Scientist: The target is human ferredoxin-fold anticodon-binding domain-containing protein 1, FDXACB1. The site spans helices, strands and loops, and the binder is a nanobody, numbered sequentially rather than by an antibody scheme.

Target sequence: LYPPCYVHDVSFWIDQKKGFDELEFHTVARAVSQDTIISIQFLSRFQHPKTQQVSLCYRLTYQTCDKALTQQQVASMQSQFRKEIQQHLYVIPR

Starting nanobody: QVQLQESGGGLVQPGGSLRLSCAASGFTFSSYAMYWVRQAPEKGLEWVSTINSGGDTIYYKDSVKGRFTVSRDNAKNTLYLQMNSLKPEDAAQYYCARDTYTYTYEGSVRTATWSFQYRGQGTQVTVSS

Predicted structure:
Amino acid sequence: LYPPCYVHDVSFWIDQKKGFDELEFHTVARAVSQDTIISIQFLSRFQHPKTQQVSLCYRLTYQTCDKALTQQQVASMQSQFRKEIQQHLYVIPR
Amino acid sequence: QVQLQESGGGLVQPGGSLRLSCAASGFTFSSYAMYWVRQAPEKGLEWVSTINSGGDTIYYKDSVKGRFTVSRDNAKNTLYLQMNSLKPEDAAQYYCARDTYTYTYEGSVRTATWSFQYRGQGTQVTVSS
């Protein structure tokens, strides 16, 4: 039961010219969260039939044995993560 | 086949400095993000720092920011950690690590989990007055 588990999804359009580096995505997620993300789940890929733009959706699960991890802390980590992937992976958040 | 060997640990007084090195072989070092992790007695592995494959994206645990500097030399297959202003809470066995991801699948959904199983023997950092 303890500690609580927090789940947040992220989805974004990728830059098909630069490609999407999933290993770097994992690295950024773990680093920004101070290694509190315990799993990353790929949920879906969508390719727009007219424009051929591709979006990806991932589910991030945050958990630690520390009582200090709160919903507000996780929300802050998620917000920072969304900024970092835009900068480093050239994605456009949805 | 993956081999990592840490060195540079030792005994230092609070406020002192140490420079750790990690020699890598058995894989294409320049293609992987690398990590420093540490383990104090009675505790699990604690993430310290991450450096991407090119060395231009670097992250630190909040408690070491401004005191530790990670770097890499891809031509020499070597990872470094400069530790300044050392505190007693920094005392630990330090490891360099490369990620290993395990995937599980449920239909088209896949879940990644990871470990630091590719790490060396570690090097001891002791901080005492």

Colleague: The structures and binding effects are computed, not measured, and may be mistaken. In the starting model, CDR3 pairs its backbone with target I40 and F42, while CDR2 and the framework meet the target's helices and an adjoining loop.

Scientist: Call the best design so far the incumbent. Is N52S+G54S an improvement or a regression?

Colleague: Neither; it is predicted to perform on par, so the starting design stays. In CDR2, position 52 only grazes target E24 as either asparagine or serine, and position 54 has no lasting contact either way. There is apparently little here to disturb.

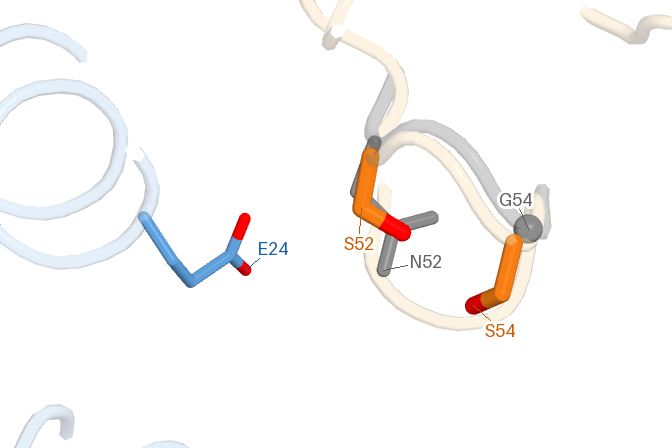
N52S+G54S is shown near target E24, with old side chains gray, new ones orange and target residues blue. Throughout, dashed lines are the polar contacts of just the one model drawn; the text counts only contacts that most of the models share.

Scientist: Imagine a design that differs from the incumbent only by T111Y. How would its affinity compare?

Colleague: Its predicted affinity is far lower, and it is dropped. CDR3's T111 rests against target Q41 and hydrogen-bonds to it. Tyrosine may be too bulky beside the paired backbones, but this design has no reliable modelled placement, so its contacts are unknown.

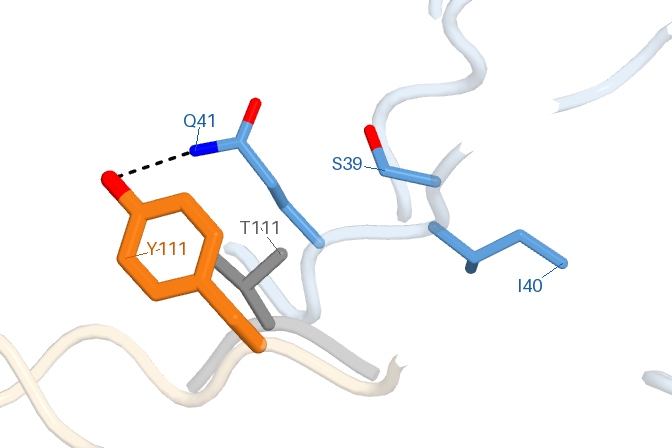
T111Y is shown with target S39, I40 and Q41.

Scientist: Does S53K+K61A lose affinity?

Colleague: No, it gains predicted affinity and becomes the incumbent. CDR2's S53 has no regular partner, whereas the longer, positive lysine forms a salt bridge with target D21. Framework position 61 skims target Q34 before and after. Hydrogen bonds also appear from binder T57 to target H88 and from binder D99 to target T27. The salt bridge is a plausible cause, though neither substitution is tested alone.

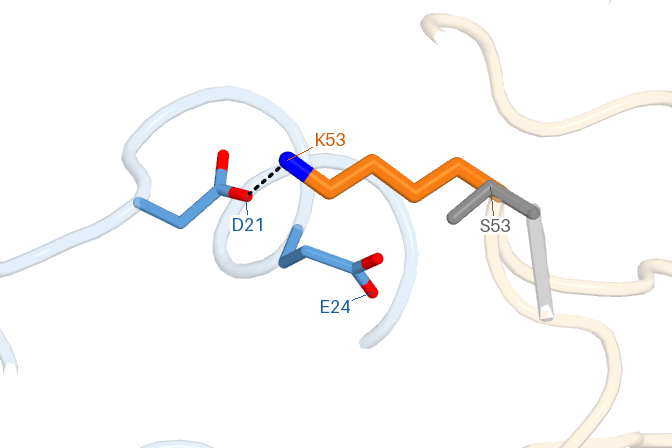
S53K is shown with target D21 and E24.

Scientist: True or false: relative to the incumbent, K53T+A61K would favor binding.

Colleague: False; it is expected to disfavor binding, so K53 and A61 stay. The short, neutral threonine loses the bridge to target D21, and the restored lysine only brushes target Q34. Those added hydrogen bonds disappear too. This fits a useful positive charge at binder position 53, but again both positions change together.

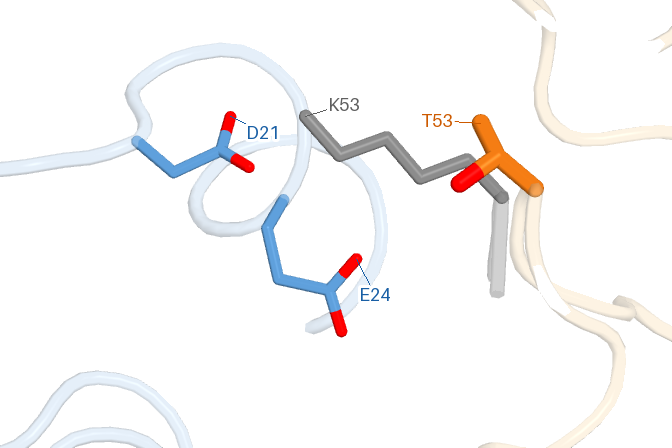
K53T is shown with target D21 and E24.

Scientist: Tell me whether A33F+T113V leaves binding better or worse.

Colleague: Far worse in the prediction, and neither is kept. CDR1's A33 lies just within reach of target T27, and CDR3's T113 sits against target S39. The new complex cannot be modelled with confidence. Phenylalanine might crowd the helix, or valine might suit the polar serine less than threonine does; the effects cannot be separated.

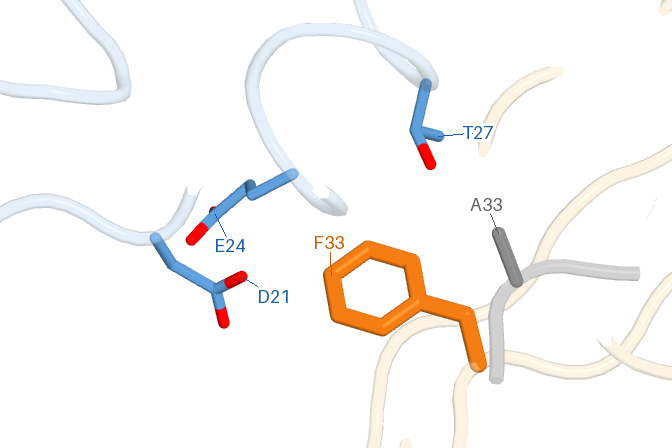
A33F is shown with target D21, E24 and T27.

Scientist: Is D56S+T57I an improvement or a regression?

Colleague: A large predicted improvement, making it the incumbent. In CDR2, isoleucine gives up threonine's hydrogen bond to target H88 but stays against that ring and adds a nonpolar contact with target V28. Binder position 56 has no stable contact either way, although removing its negative charge could ease repulsion from a site containing target D21 and E24. Either substitution could be responsible.

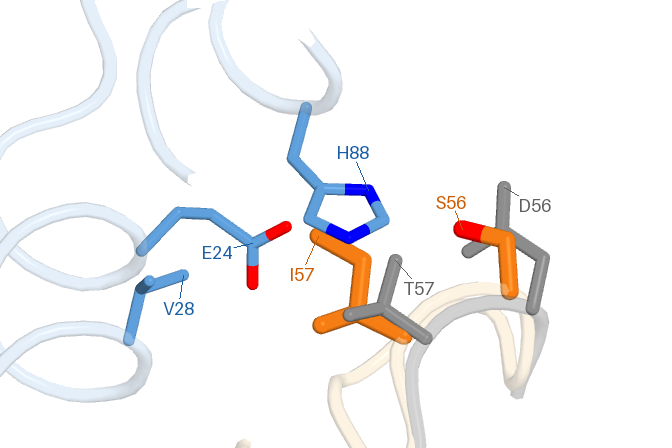
D56S+T57I is shown with target E24, V28 and H88.

Scientist: Suppose the only changes are Y101R+V109D. How would affinity compare?

Colleague: Computed affinity is lower, so the incumbent stands. CDR3's Y101 lies against target L23 and H26 and hydrogen-bonds to target R30; arginine engages only H26. Binder V109 nestles against target Q41 and L43, which aspartate scarcely reaches. Binder Y35 also loses hold of target R30. Charged side chains may fit these partly nonpolar patches poorly.

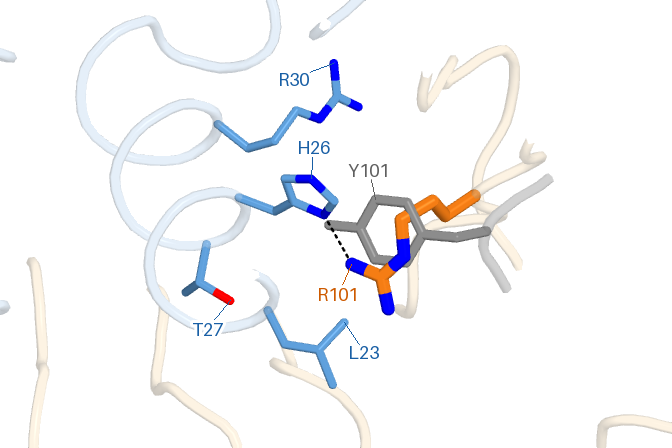
Y101R is shown with target L23, H26, T27 and R30.

Scientist: Does D99E+W114Q lose affinity?

Colleague: Yes, the predicted loss is large, and both are discarded. CDR3's D99 forms a salt bridge with target R30, while the longer glutamate hydrogen-bonds to target T27 instead. Binder W114 spreads across target R30 and I37 through I40. Glutamine adds hydrogen bonds to the target backbone but covers less of that patch. Losing the bridge, the broad ring or both probably explains the drop.

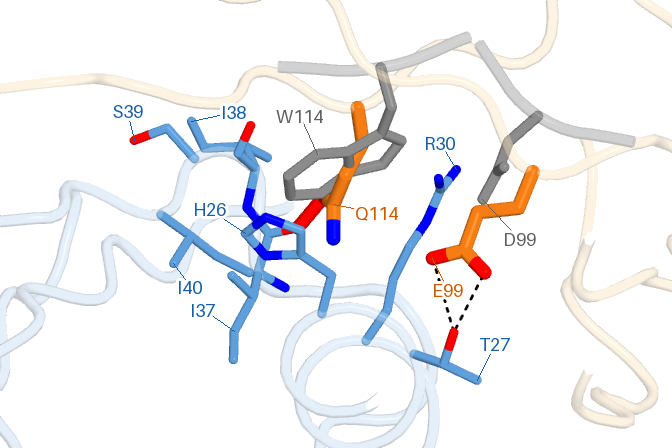
D99E+W114Q is shown with target T27, R30 and I37 through I40.

Scientist: True or false: I57T+T100I+F116Y would favor binding.

Colleague: True, though the predicted gain is slight, and all three carry forward. In CDR3, F116 hardly meets target R30, while tyrosine's hydroxyl allows a hydrogen bond to target D35. Binder position 100 has no persistent contact either way. The restored T57 keeps target H88 but loses V28. The new hydrogen bond may offset that loss, or D56S may account for much of the earlier gain.

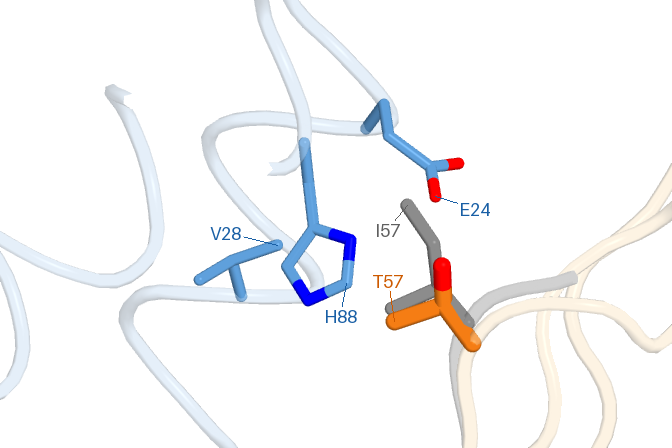
I57T is shown with target E24, V28 and H88.

Scientist: Does K53R+I100V+S115D leave binding better or worse?

Colleague: Neither; modelled binding looks about equal, and the incumbent stays. Arginine bridges to target E24 as well as lysine's partner, D21. CDR3 positions 100 and 115 have no settled contact before or after. An extra salt bridge evidently need not improve a design.

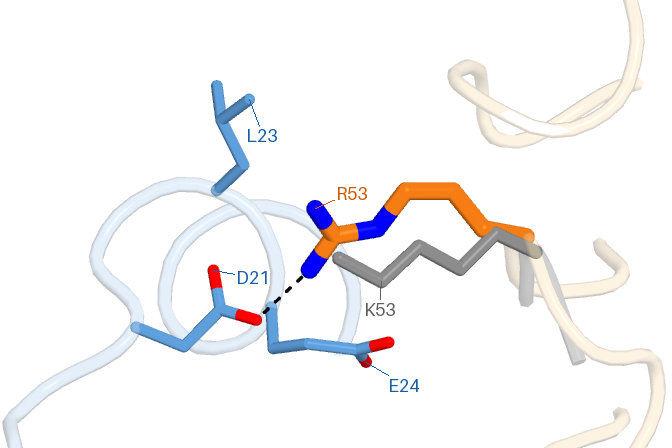
K53R is shown with target D21, L23 and E24.

Scientist: Is Y105W an improvement or a regression?

Colleague: Neither; it is predicted to be on par, so Y105 remains. Neither ring at this CDR3 position engages the target consistently, which probably explains the tolerance.

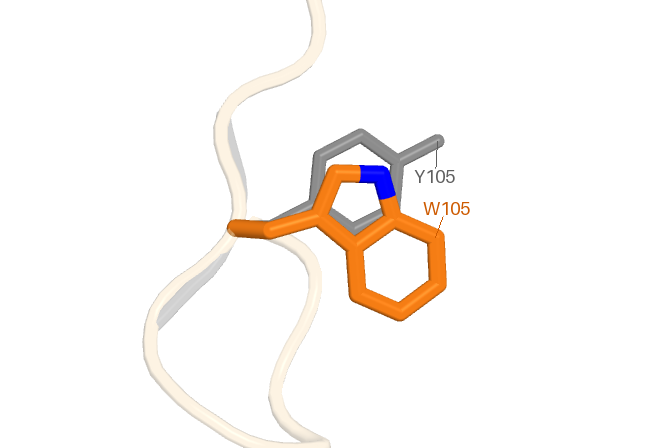
Y105W is shown with no target residue close enough to draw.

Scientist: Imagine the incumbent with only Y101Q. How would its affinity compare?

Colleague: Lower, by prediction, so tyrosine stays. Glutamine still contacts target L23 and hydrogen-bonds to target H26, but loses the ring's packing there and the hydrogen bond to target R30. Binder Y35 lets go of R30 too, as in the design containing Y101R. This suggests that tyrosine both covers the helix and helps position that arginine.

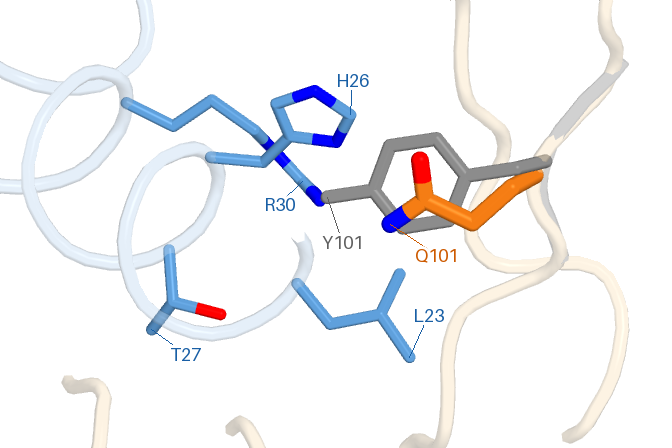
Y101Q is shown with target L23, H26, T27 and R30.

Scientist: Does A33T+K53R lose affinity?

Colleague: No, predicted affinity is preserved, and the incumbent is unchanged. Threonine turns alanine's marginal contact with target T27 into a hydrogen bond, and arginine keeps the bridge to target D21. Other contacts appear, while binder T113 loses target S39. The contacts don't clearly explain the lack of a gain.

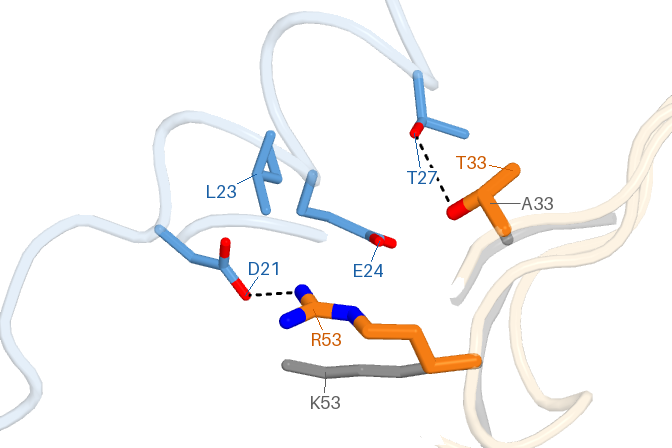
A33T+K53R is shown with target D21, L23, E24 and T27.

Scientist: Tell me whether T111Y leaves the present incumbent binding better or worse.

Colleague: Worse, according to the prediction, so T111 is retained. Tyrosine still lies against target Q41 but lacks threonine's hydrogen bond, and binder V109 loses its contact with Q41. Setbacks in both backgrounds suggest that a compact polar side chain suits this spot.

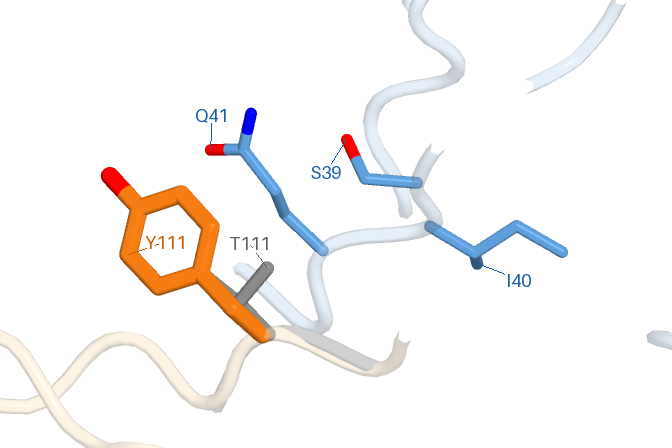
T111Y is shown with target S39, I40 and Q41.

Scientist: Which design is best overall?

Colleague: The one carrying S53K+D56S+K61A+T100I+F116Y, with position 57 back to threonine. It is predicted to bind far better than the start, and its interface is modelled confidently.

Final nanobody: QVQLQESGGGLVQPGGSLRLSCAASGFTFSSYAMYWVRQAPEKGLEWVSTINKGGSTIYYADSVKGRFTVSRDNAKNTLYLQMNSLKPEDAAQYYCARDIYTYTYEGSVRTATWSYQYRGQGTQVTVSS

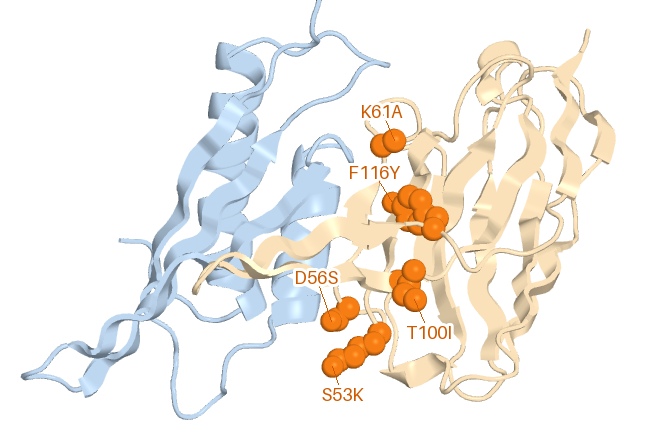
The final complex shows the target in pale blue, the binder in pale orange and side chains that differ from the start as orange spheres.

Scientist: What does this target want from a binder?

Colleague: The predictions favor a CDR3 that pairs with the target's strand through the backbones of R110 and A112, with small, polar T111 meeting target Q41. Around target R30, they favor the binder's tyrosine at 101 and, on evidence from a joint change, short acidic D99 and broad aromatic W114. Binder Y35, W47 and Y59 supply further aromatic contacts but are never varied.

The better designs also have a positive residue at 53 facing target D21, a neutral one at 56, threonine or isoleucine at 57 against target H88, and tyrosine at 116 reaching target D35, though none is tested alone. The predictions argue against tyrosine at binder position 111 and glutamine at 101, and against Y101R+V109D, D99E+W114Q and A33F+T113V as combinations.